The binder covered a largely loop-built surface of a Terrabacteria-group NAD(P)H-dependent oxidoreductase, where a hydrophobic patch lay among charged and polar side chains. All structures and binding effects described here were predicted by computation, and none is an experimental result.

Target sequence: MRILAIPGSLRRDSYNTMLLEAARRLAPSPIEVDVFDGAGQIPLFNQDSEGELTPGTVLELRARIRAADAVLIASPEYNGSITGVLKNLIDWASRPYGQSAFEGKPVSVIGASPSRFGALRSQETTIGVLTSAQATVVGGPHPVKQVFRLVDPEGRIGDPATLSMLRDVLAELSSAVTLDV

Starting design, a 94-residue minibinder: MNFKDMSKDEQIEFASERVAEFREFLAKQDAEPWDEEENELGHRGFMLAYRIYRLVKELEENPGSPRVPEIQKELGETMDKFIEVLEKMKKRHQ

Backbone model:
């Protein structure tokens, strides 16, 4: 089983990247978590470009979503909402109309922030966006609050409650995939 | 002795000790009640500690690199900011 993990930020040293890496390390065989690192190379969505002019990076994004059994999105919060880079990625992946790469795809949403809110609003917005993109959202929101208290300087999450939540998220995604028959 | 005057090995040891000190302070803090300034110090301190860890690792893994002086300069600048955070954290807990 292959899970595509999508970080909603371009920052290398983000808490949400640390969260996805923790999920990757926790994934039990035969679950494999692949982190998507191409969001920065996806140009801004322009519907004039979605036909023959579709960027190769968008074609790759769509292919990876379609090939994955499930998707895990870490949604950081900027200005109380989904990031521009994550929204752009979802907009491209959901086009052309009626051919969303997310259609029927099991998706779960997690998020972390240094605040007491744990990127909750962004995750709620992301869930709404994914639902409109025809994804099957099976988990989230999962806010991780004051995340700097939960990670060591190597970027590893050792907090038992957070690790348990990540295991539950992986189990949710796995169950959604296996129940589809 | 100024951080810039330390040997590479001395800089690594000093940085590691300051990061360990920060981790001890975080482990002793309660997450509640909410304190905005304490939360901001913890977040900023973590991001500085994380950057220090990566710079130290780069020094350890690339001891002969022509980039060593550049890495040491960035480490010193990051360390200055980190010590400020540590001192504020200590003062709030006295």
């Amino acid at each position: 089983m292959r899970i595509l993990a999508i970080p909603g930020s371009l920052r290398r040293d983000s808490y949400n990247t640390m969260l996805l890496e923790a999920a990757r390390r926790l994934a039990p065989s035969p679950i494999e978590v692949d982190v998507f690192d191409g969001a920065g190379q996806i140009p801004l969505f322009n519907q004039d470009s979605e036909g023959e002019l579709t960027p190769g990076t968008v074609l790759e994004l769509r292919a990876r979503i379609r090939a994955a059994d499930a998707v895990l999105i870490a949604s950081p919060e900027y200005n109380g909402s989904i990031t521009g880079v994550l929204k752009n990625l979802i907009d491209w992946a959901s086009r052309p109309y009626g051919q969303s790469a997310f259609e029927g795809k099991p998706v779960s949403v997690i998020g972390a922030s240094p605040s007491r809110f744990g990127a909750l609003r962004s995750q709620e917005t992301t869930i709404g966006v994914l639902t409109s993109a025809q994804a099957t959202v099976v988990g989230g929101p999962h806010p991780v609050k004051q995340v700097f208290r939960l990670v060591d300087p190597e970027g590893r999450i050792g907090d038992p409650a957070t690790l348990s939540m990540l295991r539950d998220v992986l189990a949710e995604l796995s169950s959604a995939v296996t129940l589809d028959v | 002795m100024n951080f810039k005057d330390m040997s590479k090995d001395e800089q690594i040891e000093f940085a590691s000790e300051r990061v360990a000190e920060f981790r001890e302070f975080l482990a002793k803090q309660d997450a509640e009640p909410w304190d905005e300034e304490e939360n901001e110090l913890g977040h900023r301190g973590f991001m500085l500690a994380y950057r220090i860890y990566r710079l130290v690792k780069e020094l350890e893994e690339n001891p002969g690199s022509p980039r060593v002086p550049e890495i040491q300069k960035e480490l010193g600048e990051t360390m200055d900011k980190f010590i400020e955070v540590l001192e504020k954290m200590k003062k709030r807990h006295q």

On the target, Y15, M18, F148 and R149 lay in helices, while R11–D13, P114–R116, Q146 and V151–G155 lay in loops. The binder faced them with its first two helices and the connecting loop. Each variant was made from, and compared with, the best design so far, termed the reference.

## W34F/N39D/Y50F

Binder loop residue W34 lay against target S115, R116 and Q146. In helix 2, N39 hydrogen-bonded to Q146 and the P114 backbone, and Y50 touched target D13, M18, E154 and G155. The variant ranked worse. F50 added P153, but F34 lost S115 and D39 lost the backbone bond, possibly because aspartate cannot donate one.

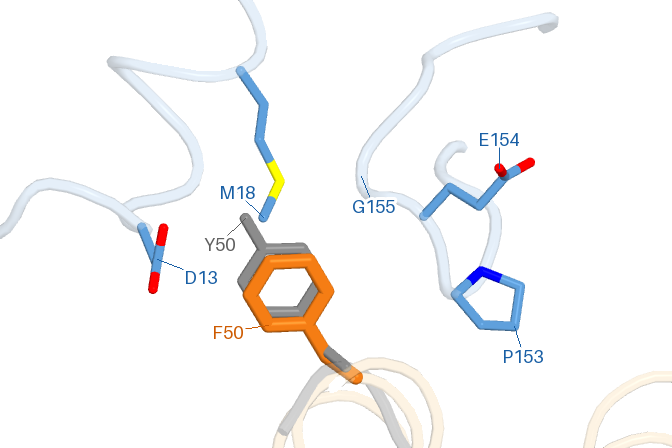
Y50F near target D13, M18 and P153–G155, with the old side chain gray, the new one orange and target residues blue. Dashes in these pictures mark polar contacts in a single prediction; the text goes by what most predictions agree on, which may be fewer bonds.

## F46M/Y50F

Y50F was next paired with a change at helix 2 residue F46, which contacted target Y15, M18, F148, V151 and D152. The pair was predicted to improve binding and became the reference. M46 kept only F148 and V151, while F50 gained Y15, V151 and P153 and left E154 and G155. Flexible methionine may have let the neighbouring ring settle onto the hydrophobic patch. Binder W34 also shifted to F148 and R149.

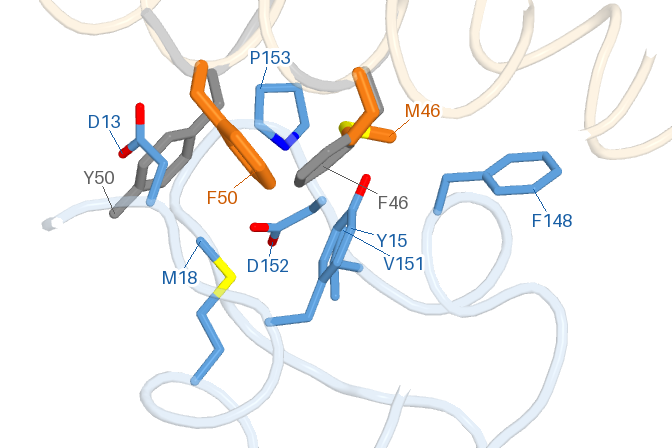
F46M and Y50F among target Y15, M18, F148, V151 and P153.

## Y53E/R54L

Further along helix 2, Y53 touched target P153 and hydrogen-bonded to E154, while R54 formed a salt bridge with D13 despite lying near the like-charged R12. Replacing both was predicted to be strongly deleterious. E53 retained only P153, and L54 had no lasting partner. Losing the bridge and placing a carboxylate near E154 were both plausible costs.

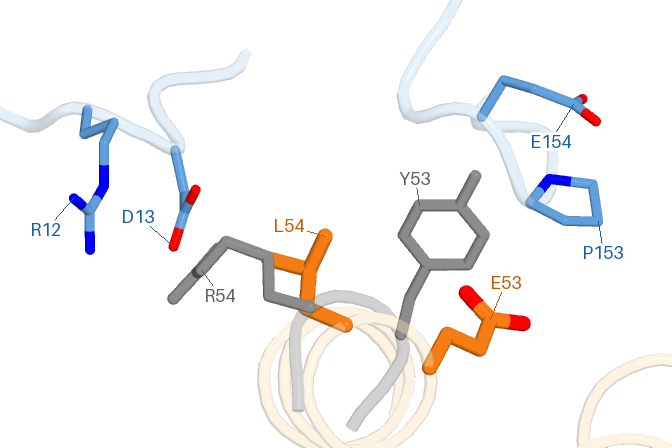
Y53E and R54L beside target R12, D13, P153 and E154.

## L26D/W34F/N39M

Helix 1 residue L26 rested on target F148, W34 on F148 and R149, and N39 on F148 and its hydrogen-bond partner Q146. This variant ranked far worse. D26 formed a salt bridge with R149, F34 moved to R116 and Q146, and M39 to P114 and S115. All three had left F148, a loss the new bridge apparently could not offset.

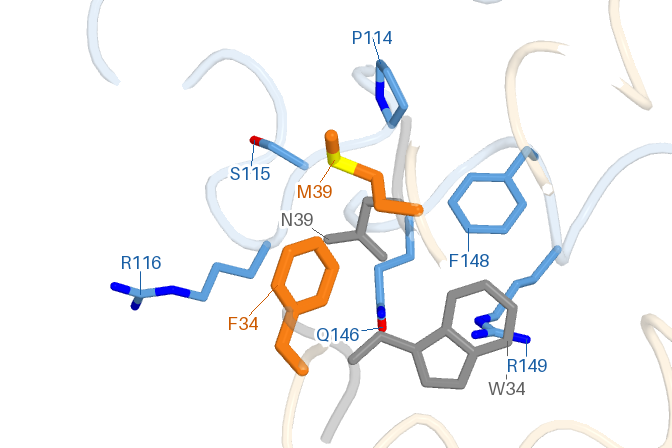
N39M and W34F near target P114–R116, Q146, F148 and R149.

## Q29E/N39W/F50R

The backbone of binder loop residue Q29 bonded to target R149, N39 bonded to Q146, and F50 covered the hydrophobic patch. Together the changes were predicted to destabilize the complex greatly. E29 lost its contact, and W39 touched S115, R116 and Q146 without hydrogen bonding. R50 paired with D13 but abandoned Y15, M18, V151 and P153, probably a poor exchange.

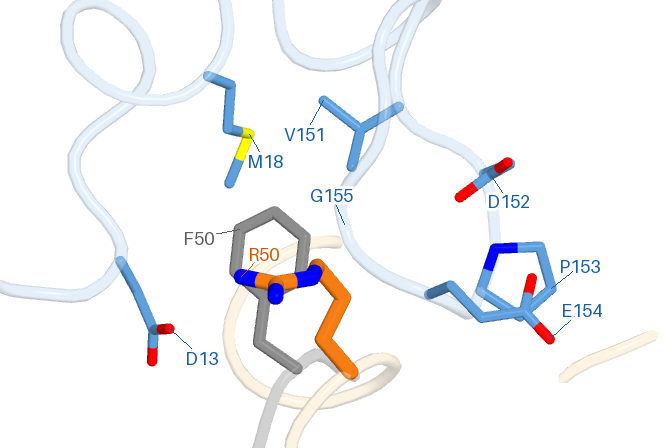
F50R with target D13, M18 and V151–G155.

## D30E/A49S

Binder D30, in the loop, and A49, in helix 2, only grazed target R149 and P153, respectively. These conservative changes ranked worse. Neither new residue held a contact, and binder V19, W34 and F50 lost P153, R149 and Y15, respectively. The local contacts did not explain these wider losses.

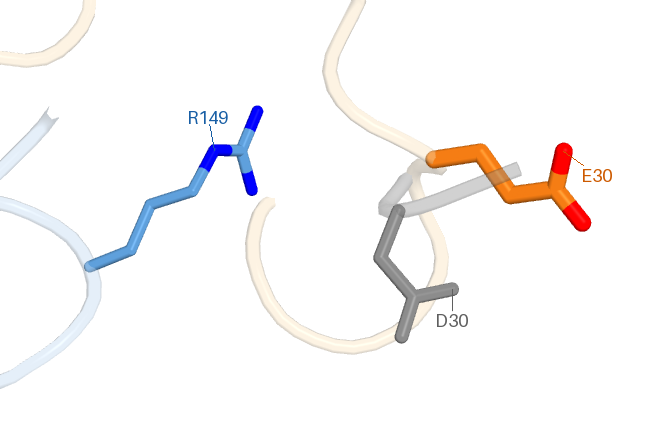
D30E beside target R149.

## N39Y/H43Q/R54E

All three helix 2 residues made polar contacts with the target: N39 with Q146, H43 with Y15, and R54 with D13. The variant ranked far worse and could not be placed on the target with confidence. New contacts were therefore unknown, although repulsion between E54 and D13 may have contributed.

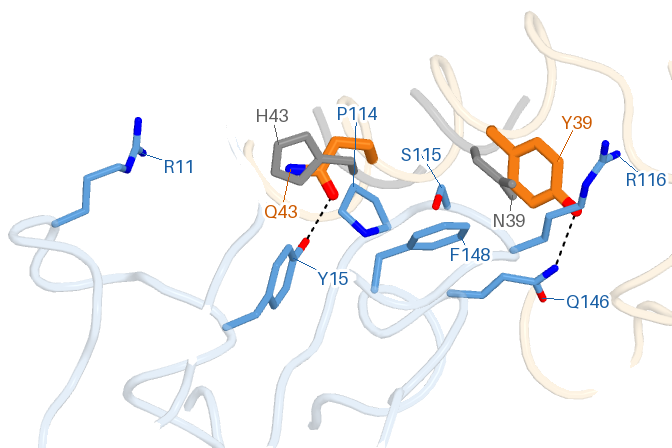
N39Y and H43Q with target Y15, P114–R116, Q146 and F148.

## D30L/R54L

D30 lay at the fringe of target R149, and R54 bridged to D13. The two leucines were predicted to impair binding severely. L30 gained packing and a backbone bond with R149, but L54 made no steady contact, and binder M47 and F50 also lost D13. The salt bridge may have held this end of helix 2 in place.

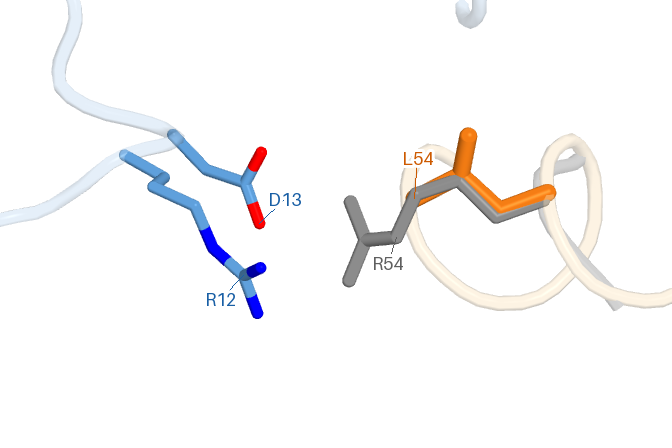
R54L beside target R12 and D13.

## G42D/A49R/F50A

In helix 2, G42 and A49 lightly touched target F148 and P153, while F50 spanned D13, Y15, M18, V151 and P153. The combination was predicted to be highly deleterious, and no reliable binding geometry emerged. Removing the ring while adding charges beside nonpolar residues probably undermined the interface core.

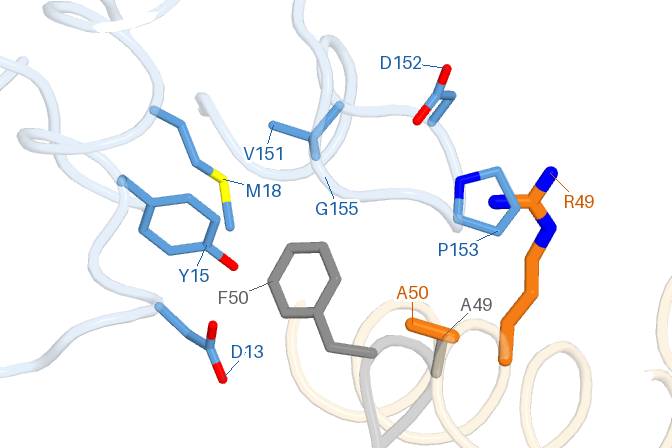
F50A and A49R near target Y15, M18, V151 and P153.

## D30S/A31P/W34F

Within the binder loop, D30 grazed target R149, A31 had no stable partner, and W34 lay on F148 and R149. This variant was predicted to stabilize the complex and became the reference. S30 made no steady contact, P31 brushed Q146 and R149, and F34 rested on R116. Three starting contacts returned: Q29 hydrogen-bonded to R149, N39 bonded to the P114 backbone, and H43 touched F148. Proline may have stiffened the loop favourably. W34F had also appeared in two poorer variants, so it could not be credited alone.

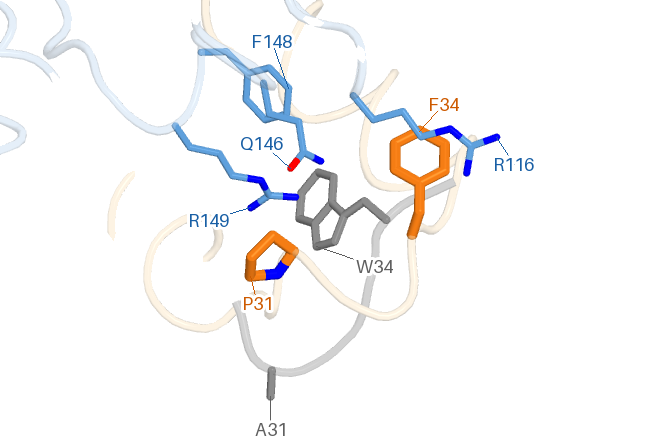
W34F and A31P near target R116, Q146, F148 and R149.

## S30E/H43V/M46V

S30 had no partner, whereas H43 hydrogen-bonded to target Y15 and touched P114 and F148, and M46 contacted F148 and V151. The changes ranked far worse. E30 remained unengaged, V43 lost Y15, and V46 lost V151. Valine was probably too short at these sites, and its branching also suits helices poorly.

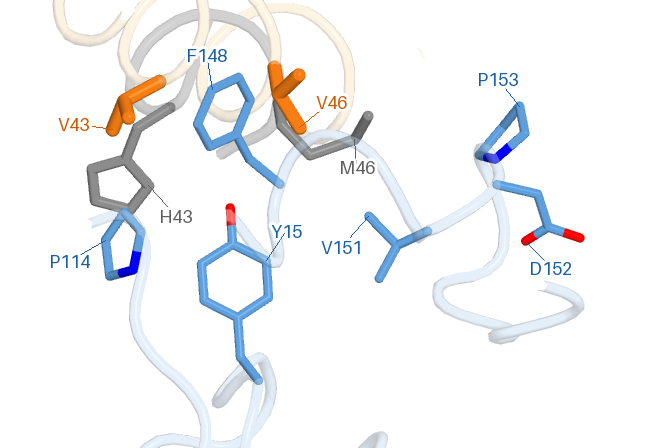
H43V and M46V with target Y15, P114, F148 and V151.

## G42Y/F50H

G42 skimmed target F148, and F50 sat on the hydrophobic patch. A large loss of binding was predicted for this pair. Y42 packed against F148, while H50 hydrogen-bonded to D13 and the P153 backbone but lost Y15 and V151. As with arginine, polar bonds seemed a poor substitute for nonpolar coverage, though the added bulk at position 42 may also have mattered.

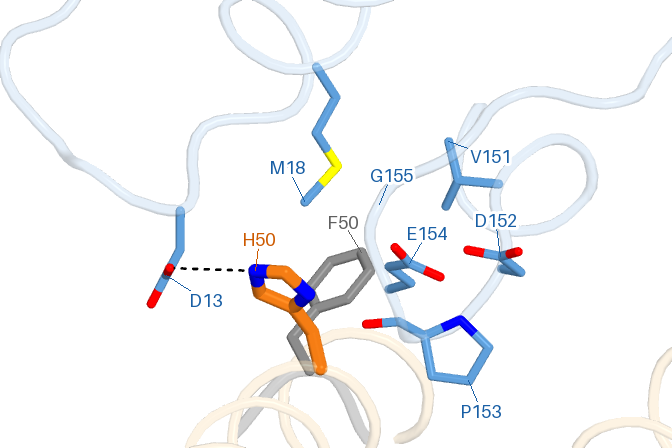
F50H with target D13, M18 and V151–G155.

## N39L/M46L/R54L

N39 bonded to target P114 and Q146, M46 touched F148 and V151, and R54 paired with D13. The triple leucine variant was predicted to be strongly destabilizing. L46 preserved both contacts, but L39 offered only packing and L54 was again disengaged. The lost polar interactions were the likelier cause, despite new bonds from binder R23 to the V151 and D152 backbone.

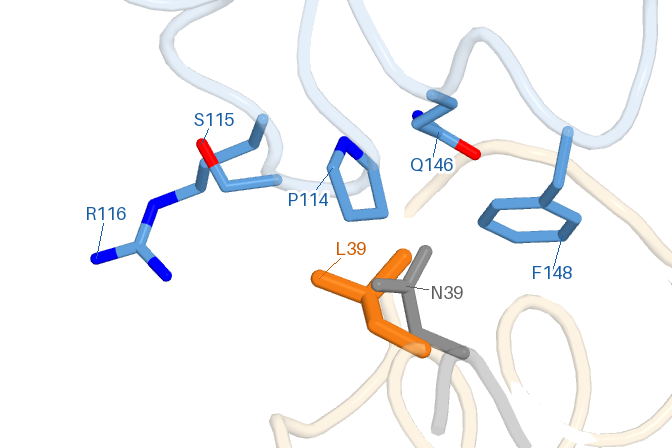
N39L near target P114–R116, Q146 and F148.

## F34N/M46R

F34 leaned on target R116, and M46 on F148 and V151. The variant ranked far worse. N34 scarcely reached R116, while R46 kept its packing, added Y15 and bonded to the F148 and V151 backbone. Binder R23 lost D152 and P153, and N39 lost its P114 bond. Burying a charge and removing the loop's aromatic ring may both have been costly.

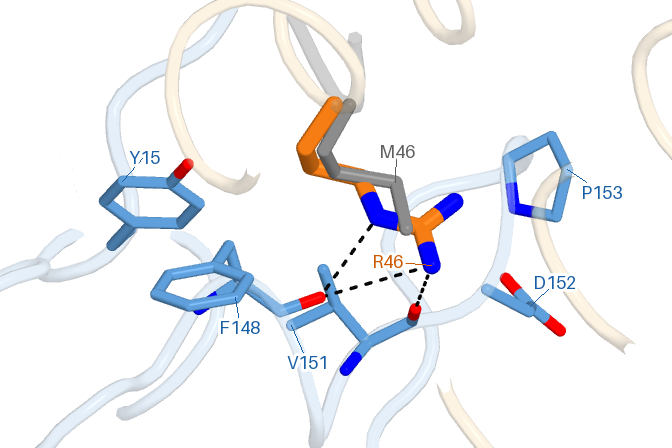
M46R among target Y15, F148 and V151–P153.

## V19L/R23Q/N39D

In helix 1, V19 touched target P153, and R23 touched D152 and P153; N39 in helix 2 bonded to P114 and Q146. The changes were predicted to be neutral, and the reference was retained. L19 and Q23 both kept P153, and D39 kept the Q146 bond but lost the one to P114. New Q146 contacts from binder P31 and F34 may have compensated, suggesting that the P114 bond was not indispensable.

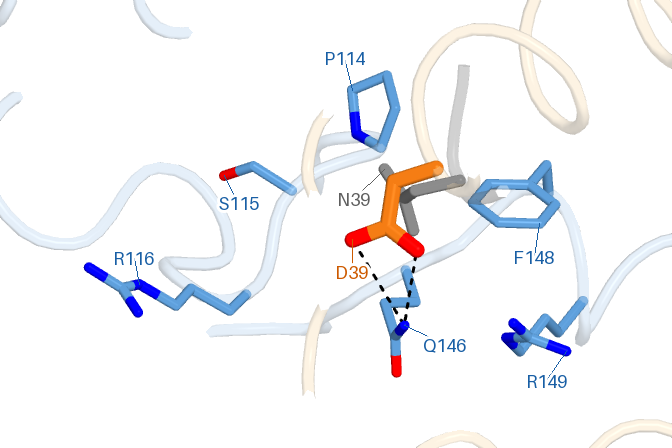
N39D near target P114–R116, Q146, F148 and R149.

## The resulting design

The best design carried D30S/A31P/W34F/F46M/Y50F. It ranked far better than the start, and its interface was predicted with confidence.

Final sequence: MNFKDMSKDEQIEFASERVAEFREFLAKQSPEPFDEEENELGHRGMMLAFRIYRLVKELEENPGSPRVPEIQKELGETMDKFIEVLEKMKKRHQ

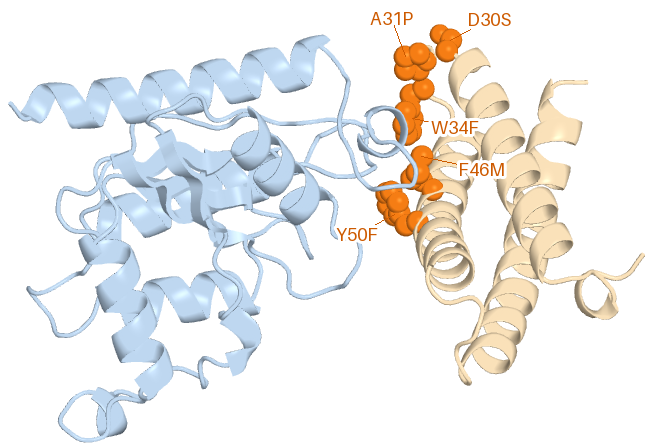
The final complex, with the target pale blue, the binder pale orange and side chains differing from the start as orange spheres.

Because changes were always combined, preferences at single positions remained inferences. The predictions favoured a nonpolar centre on helix 2, with binder M46 on target F148 and V151, and F50 across Y15, M18, V151 and P153. From helix 1, L26 covered target F148, while V19 and R23 met P153 and tolerated leucine and glutamine in one combination. The favoured loop combined S30, P31 and an aromatic residue at 34.

Around this centre, the predictions favoured specific polar partners: binder R54 for target D13, H43 for Y15, Q29 for R149, and a short hydrogen-bonding residue at 39 for Q146, with Y53 retained against P153 and E154. They disfavoured combinations that removed R54, put bulky or nonpolar residues at 39, enlarged G42, shortened 43 and 46, or introduced charge or polarity at 26, 46 or 50, even where new hydrogen bonds or salt bridges formed.